# Side-chain swaps in an antibody Fv against a LuxR-type helix-turn-helix domain

A largely helical surface that mixes glutamines and arginines with aromatic and aliphatic side chains poses a problem of compensation. A binder gains by covering the nonpolar atoms, but it must also replace the hydrogen bonds that nearby polar groups made with water. Here that surface belonged to an HTH luxR-type domain-containing protein from an Acidobacteriota bacterium.

Target sequence, possibly one domain of the protein: MQALSQREYQVAQLVASGHSNRQIAERLVISEQTVKNHVQSIFRKLAISNRVELTIRFQRVKSGRRRTIDRNGRLKRT

Starting Fv: VH: QVQLVESGPGRVKPSQTLSLTCTVSGDSISNPDLSWNWIRQPAGKELEWIGRIFAIENTNYNPSLKSRVTISVDRSKNEFSLTLNSVTAADTAVYFCGRGPLSGALGYWGQGTLVTVSS VL: AIQMTQSPSTLSASVGDRVTITCRASQDIENMLAWYQQKPGKAPKLLIYDASKLQSGVPTRFSGSGSGTEFTLTISSLQPDDFASYYCQQNFSESTFGRGTKVEIK

Predicted structure:
């Protein structure tokens, strides 16, 4: 896995928070195509293939510990 | 109130390892919305960014220093650290730690600590 | 590495002058540029982030503009407190500072 740049980290955090590429583009004042390019680079650098994997990755880091997820994708606390 | 304080030895001998710690108060080193940075400035010279670390321990380093530098976190102490190997006189500088949001702009700086590389 | 060319290196000015400092990036950095003020013996102070956004507590005489590769810091009416060194910083990739601009009394 490769390290994310500052911009890529910013985009990854917004993706993991549920923002669409269009919403990210508006927030960062860049084109939607530029956001798509960043997302593609993020997926390559982290060796993941979709936004769900990215969200799970950032939830685990944020909590500092692994958590179970129920059948609806909701975080389950133990 | 966010506060950053650098600590470490003020003198390091050539070829040895420079080690500094930044103690963070008023915010968490584990905050995923922040980056933790090291910057240095030789006397009378320009600022030089050394590197940064995020809560996911993703690191970015200045390419000119990358072979010699490591930045790490200690979550239990709410600290982040700099290790710079094989120092020379050219590494004599004031070292700052800094905190930035996801845009990377450094809104909070430590007051700086002078590290002199001398025999 | 993205290089930042900051100009001028030194600028002599009088109180009340309009001061303009420029940074040019060697590649497109979108809007990920910050401006700092530094006085001798002190840590830098953030003035502008995201190319044009004024940091809280910074006087409105400071403004930033630009995107892509060309960026400008403007001080609309120089005050005595503004004699200092100024640095730009890109944060698009591995961060780089400009070499600085020293604003001196004329």
């Amino acid at each position: 896995m490769q390290a994310l740049s500052q911009r890529e980290y910013q985009v990854a955090q917004l993706v993991a928070s549920g923002h669409s590429n269009r919403q990210i583009a508006e927030r960062l004042v860049i084109s939607e195509q530029t956001v798509k390019n960043h997302v593609q680079s993020i997926f390559r650098k982290l060796a993941i293939s979709n936004r769900v994997e990215l969200t799970i990755r950032f939830q685990r880091v944020k909590s500092g510990r692994r958590r179970t997820i129920d059948r609806n994708g909701r975080l389950k606390r133990t | 109130q966010v506060q950053l304080v650098e600590s470490g030895p003020g003198r390091v001998k050539p070829s040895q390892t420079l080690s500094l710690t930044c103690t963070v108060s008023g915010d968490s080193i584990s905050n995923p919305d922040l980056s933790w940075n090291w910057i240095r400035q030789p006397a009378g010279k320009e600022l030089e960014w050394i590197g940064r670390i995020f809560a996911i321990e993703n690191t970015n380093y200045n390419p000119s220093l990358k072979s010699r530098v490591t930045i790490s976190v200690d979550r239990s102490k709410n600290e982040f650290s700099l290790t710079l190997n094989s120092v020379t006189a050219a590494d004599t500088a004031v070292y700052f730690c800094g905190r930035g949001p996801l845009s990377g702009a450094l809104g909070y700086w430590g007051q700086g600590t002078l590290v002199t590389v001398s025999s | 590495a993205i290089q930042m060319t900051q100009s001028p290196s030194t600028l002599s000015a009088s109180v009340g002058d309009r001061v303009t400092i420029t940074c040019r990036a060697s590649q497109d950095i979108e809007n990920m540029l910050a401006w700092y003020q530094q006085k001798p013996g002190k840590a830098p102070k953030l003035l502008i982030y995201d190319a044009s956004k004024l940091q809280s507590g910074v006087p409105t005489r400071f403004s930033g503009s630009g995107s892509g590769t060309e960026f400008t810091l403007t001080i609309s009416s120089l005050q005595p407190d503004d004699f200092a060194s100024y640095y730009c910083q890109q944060n698009f990739s591995e961060s780089t500072f400009g070499r600085g601009t020293k604003v001196e009394i004329k």

None of these binders was made or assayed, and all structures and outcomes were computed. The prefixes H: and L: mark the binder's heavy and light chains, and unprefixed residues belong to the target. Numbering runs sequentially along each chain and follows no antibody convention. Each step was applied to the incumbent, the best design up to that point.

## Step 1: H:Asn58→Glu and H:Leu102→Phe

H:Asn58, in CDR-H2, lay against Ala3 and Leu4 and hydrogen-bonded to the Leu4 backbone, while H:Leu102, in CDR-H3, covered Tyr9, Gln10 and Gln13. The variant carrying glutamate and phenylalanine was predicted to bind far less tightly than the starting design.

H:Phe102 kept the leucine's contacts, and the H:Pro101 backbone gained a bond to Gln6. H:Glu58, however, left Ala3 and Leu4 for a salt bridge with Arg57. That may have been a poor trade, although neither swap was examined separately.

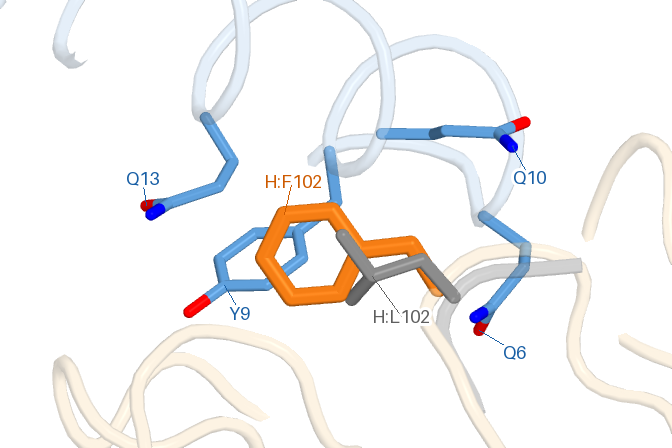
H:Leu102→Phe beside Gln6, Tyr9, Gln10 and Gln13, with the old side chain gray, the new one orange and target residues blue. The close-ups each come from a single predicted structure, whose polar contacts are dashed; the text goes by what most predictions agree on, which may be fewer bonds.

## Step 2: H:Gly104→Arg

H:Gly104, in CDR-H3, only grazed Gln6. Modeling suggested that, upon the swap to arginine, the binder lost much of its affinity. The variant could not be placed reliably on the target, possibly because the glycine's position left no room for a long side chain.

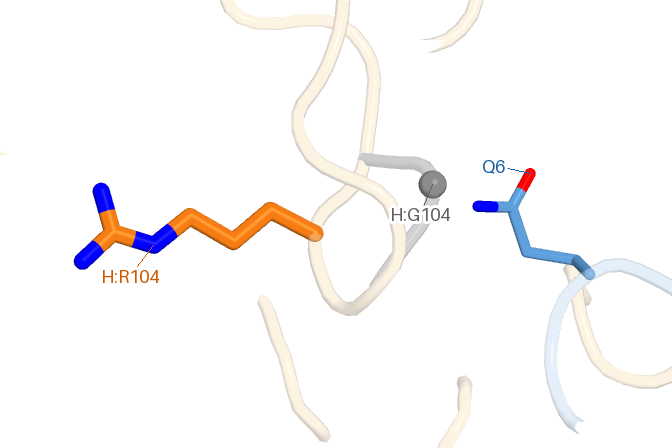
H:Gly104→Arg near Gln6, with the variant laid onto the earlier design's pose.

## Step 3: H:Ser103→Asn and L:Phe92→Tyr

H:Ser103, in CDR-H3, made marginal contact with Gln6 and Gln10, and L:Phe92, in CDR-L3, rested on Arg7 and His38. Introduced together, asparagine and tyrosine improved the predicted affinity, and this variant became the incumbent. Both new residues touched the same partners as their predecessors, so the contacts neither explained the gain nor assigned it to one swap.

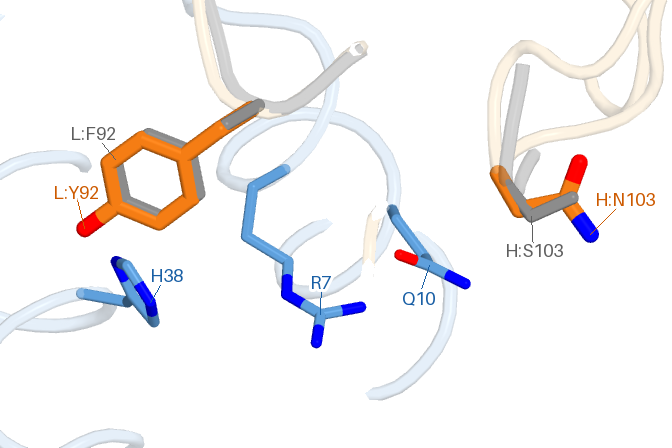
L:Phe92→Tyr and H:Ser103→Asn with Arg7, Gln10 and His38.

## Step 4: H:Arg52→Lys

H:Arg52, in CDR-H2, both pressed against Gln6 and hydrogen-bonded to it. The prediction placed the lysine variant far below the incumbent. H:Lys52 kept the hydrogen bond but not the packing, and H:Asn58 lost a contact it had been making with Tyr9. Since the charge was conserved, close fit against Gln6 may have been the more valuable property.

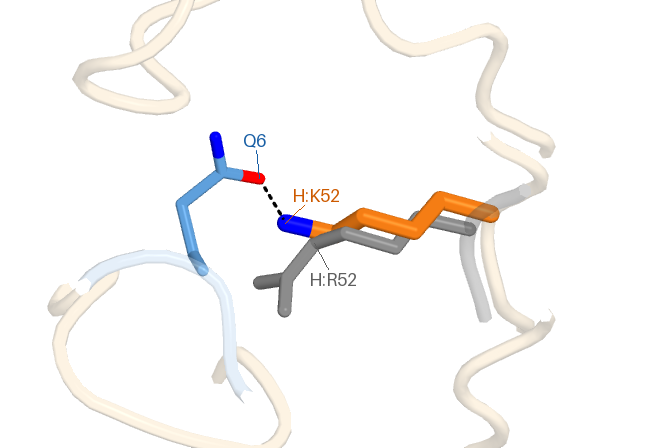
H:Arg52→Lys beside Gln6.

## Step 5: H:Ala55→Pro and L:Asn91→Arg

H:Ala55, in CDR-H2, brushed Tyr9 and Val61, and L:Asn91, in CDR-L3, lay just within reach of Gln6 and Arg7. With proline and arginine installed, the binder was expected to hold the target far less tightly than the incumbent.

H:Pro55 settled against Val61, while H:Arg91's counterpart contacts were no closer than the asparagine's. Hydrogen bonds appeared from H:Ser35 to Gln6 and from the L:Tyr92 backbone to Ser5, but H:Arg52 lost its bond to Gln6, and both H:Asn58 and H:Leu102 came away from Tyr9. Such scattered changes suggested that one or both swaps had shifted the loops on the target.

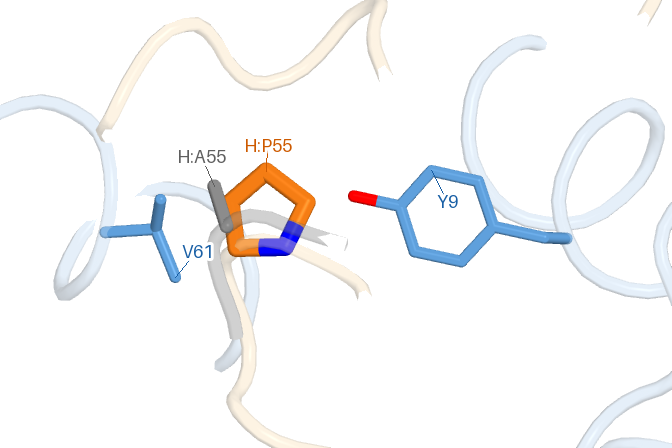
H:Ala55→Pro with Tyr9 and Val61.

## Step 6: L:Glu30→Asp

L:Glu30, in CDR-L1, formed a salt bridge with Arg7, leaned on Ile30 and hydrogen-bonded to His38. Modeling indicated a large loss of affinity upon the swap to aspartate, and no dependable binding geometry emerged. Aspartate carries the same charge on a chain one methylene shorter, which probably could not reach all of these partners.

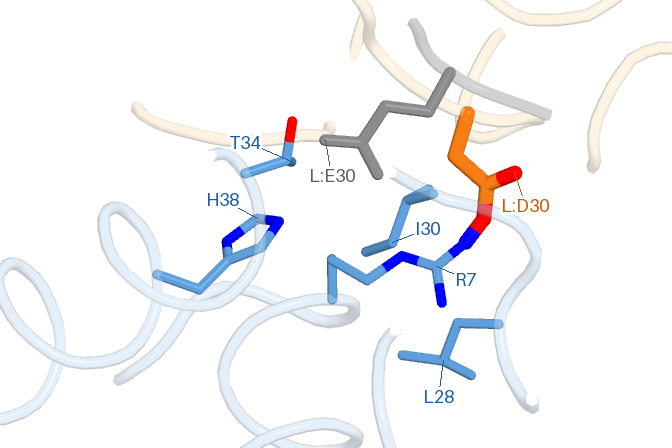
L:Glu30→Asp among Arg7, Leu28, Ile30, Thr34 and His38.

## Step 7: H:Gly104→Thr

Threonine replaced H:Gly104, which had only slight contact with Gln6. The swap severely compromised the computed affinity. H:Thr104 engaged Gln6 no better, and the H:Pro32 backbone lost a hydrogen bond to Tyr9. As even a modest, neutral side chain was costly, the loop may have needed glycine's small size or backbone freedom.

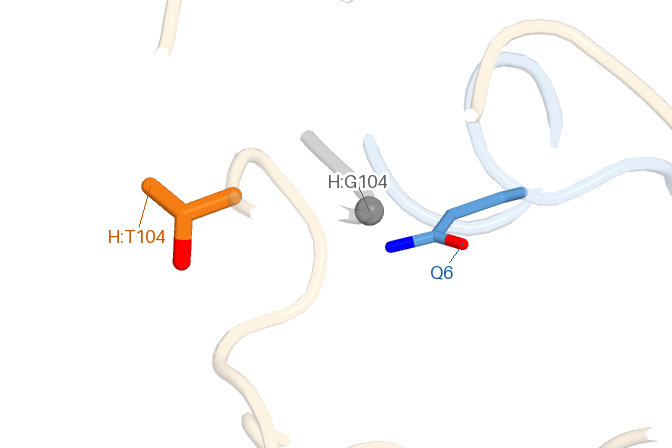
H:Gly104→Thr near Gln6.

## Step 8: H:Asn60→Gln and H:Gly104→Asp

H:Asn60, in CDR-H2, hydrogen-bonded to the Leu4 backbone, and H:Gly104 sat at the fringe of Gln6. The variant with glutamine and aspartate ranked far below the incumbent in predicted binding, and its position on the target was uncertain. Loss of the glycine could have sufficed to explain this, leaving the effect of the longer amide unresolved.

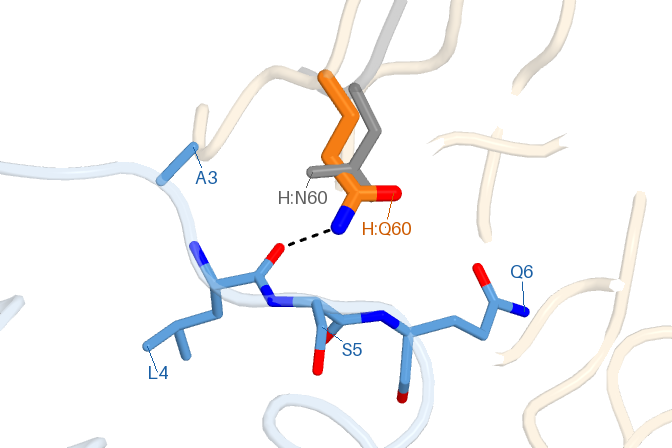
H:Asn60→Gln alongside Ala3, Leu4, Ser5 and Gln6.

## Step 9: H:Asn58→Gln

In the incumbent, H:Asn58 contacted Ala3, Leu4 and Tyr9 and bonded to the Leu4 backbone. Taken alone, the glutamine swap was predicted to tighten binding, and it was carried forward with the swaps of step 3.

H:Gln58 preserved the Ala3 and Leu4 interactions but gave up Tyr9, as did the H:Pro32 backbone. Meanwhile, L:Tyr92 gained a backbone-to-backbone hydrogen bond with Arg7. The longer amide may have held Leu4 while letting the Fv seat more favorably. The similarly sized glutamate of step 1, which cannot donate a side-chain hydrogen bond, had not kept that hold.

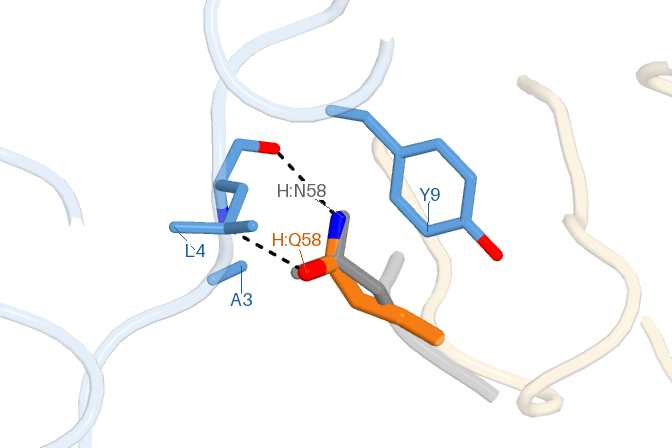
H:Asn58→Gln with Ala3, Leu4 and Tyr9.

## Step 10: H:Leu102→Met and L:Met32→Glu

H:Leu102 lay across Tyr9, Gln10 and Gln13 with its backbone bonded to Gln6, and L:Met32, in CDR-L1, flanked Arg7. Upon the swaps to methionine and glutamate, modeled affinity fell sharply.

The contacts did not account for this: H:Met102 retained the leucine's partners, L:Glu32 added a salt bridge to Arg7, and the H:Pro32 backbone gained a bond to Gln13. One possible cost was the desolvation of another carboxylate beside an arginine already paired with L:Glu30.

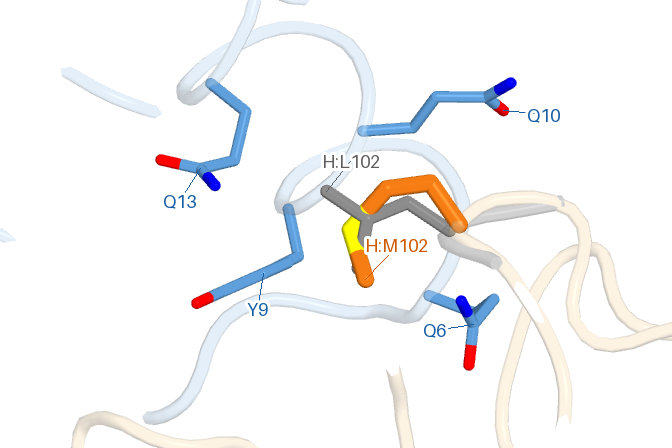
H:Leu102→Met with Gln6, Tyr9, Gln10 and Gln13.

## Step 11: H:Asn60→Thr and L:Tyr92→Leu

H:Asn60 bonded to the Leu4 backbone, while the L:Tyr92 ring met Arg7 and His38. Introducing threonine and leucine reduced the predicted affinity. H:Thr60 scarcely reached Leu4, L:Leu92 kept Arg7 but lost His38, and H:Ile56 parted from Phe58. Removal of either the amide or the aromatic ring could have been responsible.

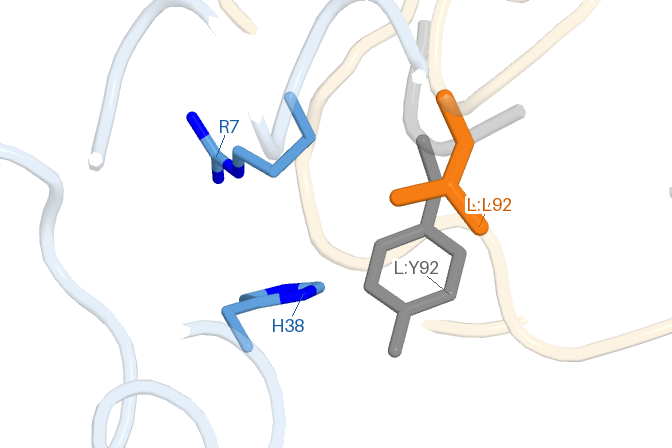
L:Tyr92→Leu beside Arg7 and His38.

## Step 12: H:Asn103→Ser and L:Tyr92→Phe

These swaps undid step 3 in the presence of H:Gln58. H:Asn103 skimmed Gln6 and Gln10, and L:Tyr92 engaged Arg7 and His38. The prediction placed the variant about level with the incumbent, which was retained. Both positions kept their contacts, although H:Asp33 lost a hydrogen bond to Gln13. The pair's earlier advantage apparently depended on the surrounding sequence.

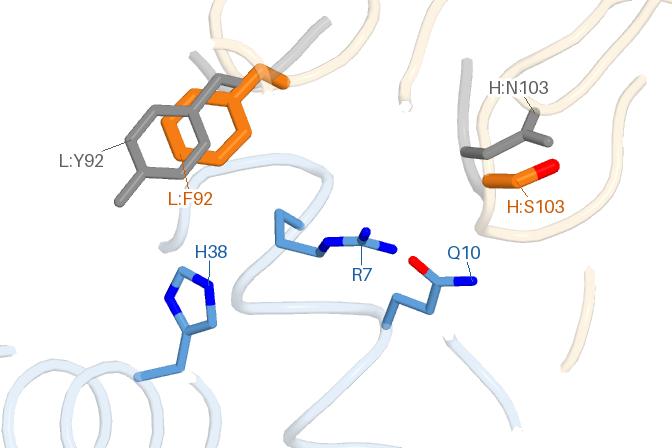
L:Tyr92→Phe and H:Asn103→Ser with Arg7, Gln10 and His38.

## Step 13: H:Asn60→His and L:Glu30→Trp

H:Asn60 held the Leu4 backbone, and L:Glu30 spanned Arg7, Ile30 and His38. The histidine and tryptophan variant was expected to bind far less tightly than the incumbent, and it yielded no trustworthy complex. Rings at these polar positions might have crowded the interface, and tryptophan could not supply the charge that had paired with Arg7.

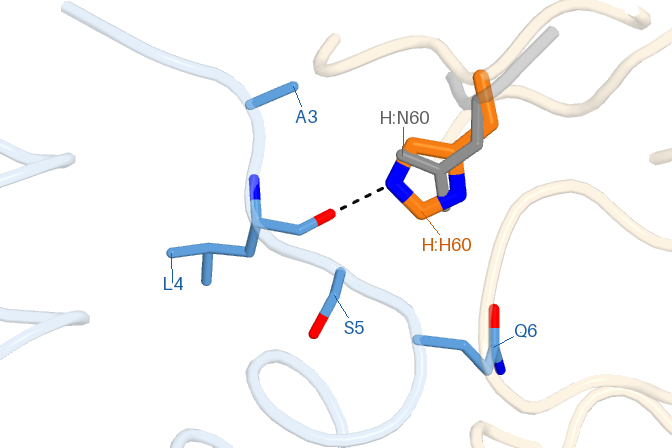
H:Asn60→His alongside Ala3, Leu4, Ser5 and Gln6.

## Step 14: H:Asn103→Phe and L:Asn91→Thr

Both asparagines touched the target lightly, H:Asn103 at Gln6 and Gln10 and L:Asn91 at Gln6 and Arg7. Modeling suggested that, with phenylalanine and threonine in their places, the binder lost much of its affinity. Its placement was too uncertain to interpret, but either asparagine might have helped to shape its loop.

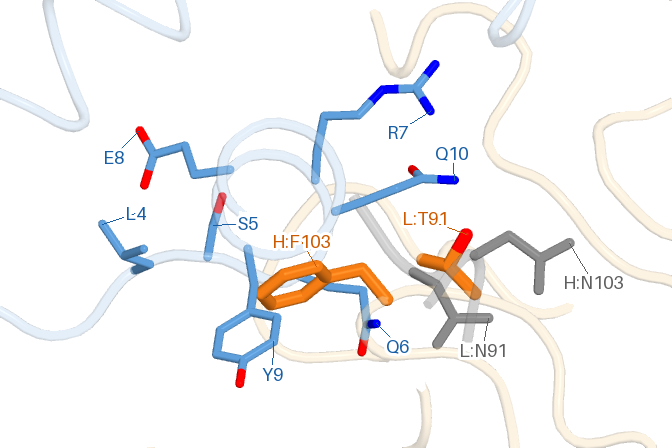
H:Asn103→Phe and L:Asn91→Thr beside Leu4 through Gln10, with the variant laid onto the earlier design's pose.

## Step 15: H:Arg52→Leu and L:Tyr92→Phe

H:Arg52 offered Gln6 both packing and a hydrogen bond, and L:Tyr92 lay against Arg7 and His38. Introduced into the binder, leucine and phenylalanine improved the computed affinity, giving a new incumbent.

H:Leu52 still packed against Gln6, which lost its bonds to the arginine and the H:Leu102 backbone but gained one to L:Ser95. L:Phe92 reproduced the tyrosine's contacts and had been part of a neutral pair in step 12, so leucine was the likelier contributor, though it was never isolated. Together with the lysine result, this suggested that packing mattered more than charge at H:52.

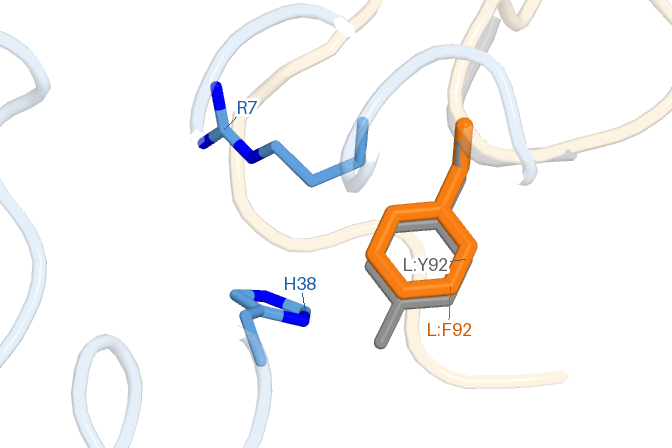
L:Tyr92→Phe beside Arg7 and His38.

## Step 16: H:Gln58→Ser and L:Ser95→Gly

H:Gln58 contacted Ala3 and Leu4 and bonded to the latter's backbone, while L:Ser95, in CDR-L3, bonded to Gln6. Predicted binding put the serine and glycine variant far below the incumbent. Neither new residue kept a persistent target contact, presumably because H:Ser58 was too short and L:Gly95 had no hydroxyl to offer.

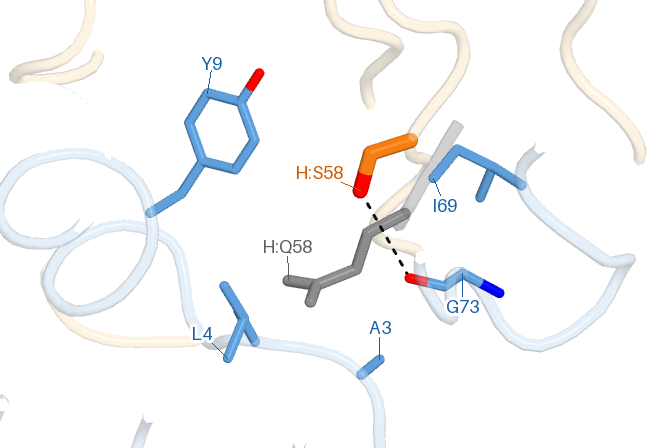
H:Gln58→Ser with Ala3, Leu4, Tyr9, Ile69 and Gly73.

## Step 17: L:Glu30→Asp and L:Phe92→Glu

L:Glu30 and L:Phe92 both engaged Arg7 and His38, and the former also touched Ile30. The aspartate and glutamate variant was predicted to bind less tightly than the incumbent.

L:Asp30 retained only Ile30, consistent with the short reach inferred in step 6. L:Glu92 kept the packing and backbone bond to Arg7 and took over the salt bridge, but neither residue held His38. The relocated charge may have partly compensated for the aspartate.

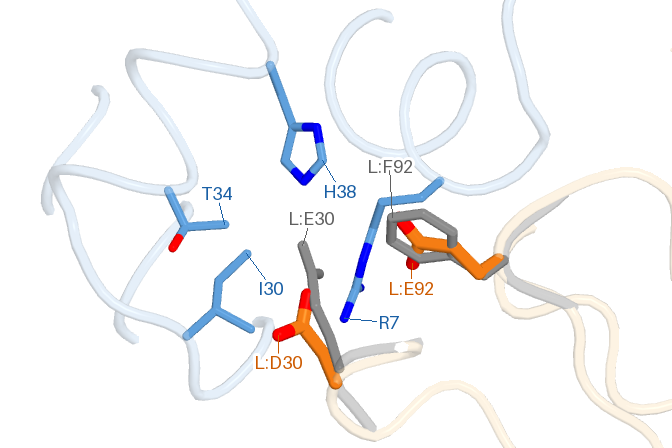
L:Phe92→Glu and L:Glu30→Asp among Arg7, Ile30, Thr34 and His38.

## The design carrying H:Arg52→Leu, H:Asn58→Gln and H:Ser103→Asn

The best design overall came from step 15. It ranked far above the start in predicted binding, and its interface was modeled with confidence. Because L:Phe92 had been restored, all net changes lay in the heavy chain.

Final Fv: VH: QVQLVESGPGRVKPSQTLSLTCTVSGDSISNPDLSWNWIRQPAGKELEWIGLIFAIEQTNYNPSLKSRVTISVDRSKNEFSLTLNSVTAADTAVYFCGRGPLNGALGYWGQGTLVTVSS VL: AIQMTQSPSTLSASVGDRVTITCRASQDIENMLAWYQQKPGKAPKLLIYDASKLQSGVPTRFSGSGSGTEFTLTISSLQPDDFASYYCQQNFSESTFGRGTKVEIK

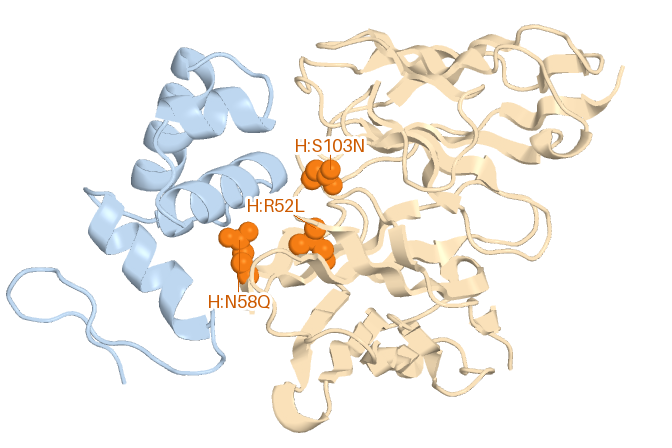
The whole final complex, with the target pale blue, the binder pale orange and side chains that differ from the start as orange spheres.

## What the predictions favored

The predictions favored a binder that surrounded Gln6 and Arg7. Gln6 was packed by nonpolar H:Leu52 and H:Phe54 and hydrogen-bonded by H:Asn60, L:Ser95 and the L:Glu94 backbone. Arg7 was best served by the long carboxylate of L:Glu30, the amide of L:Asn31, neutral packing from L:Met32 and an aromatic ring at L:92 that also reached His38. On the flanks, the amides of H:Gln58 and H:Asn60 held the Leu4 backbone, while hydrophobic H:Phe54, H:Ile56 and H:Leu102 covered Tyr9 and its surroundings.

Single swaps argued against replacing H:Gly104, shortening L:Glu30 or placing lysine at H:52. Paired swaps cautioned, less specifically, against removing the amides at H:58 and H:60, altering L:Asn91, or adding glutamates for the sake of a salt bridge. At this site, reach and fit appeared to count for more than conserved or added charge.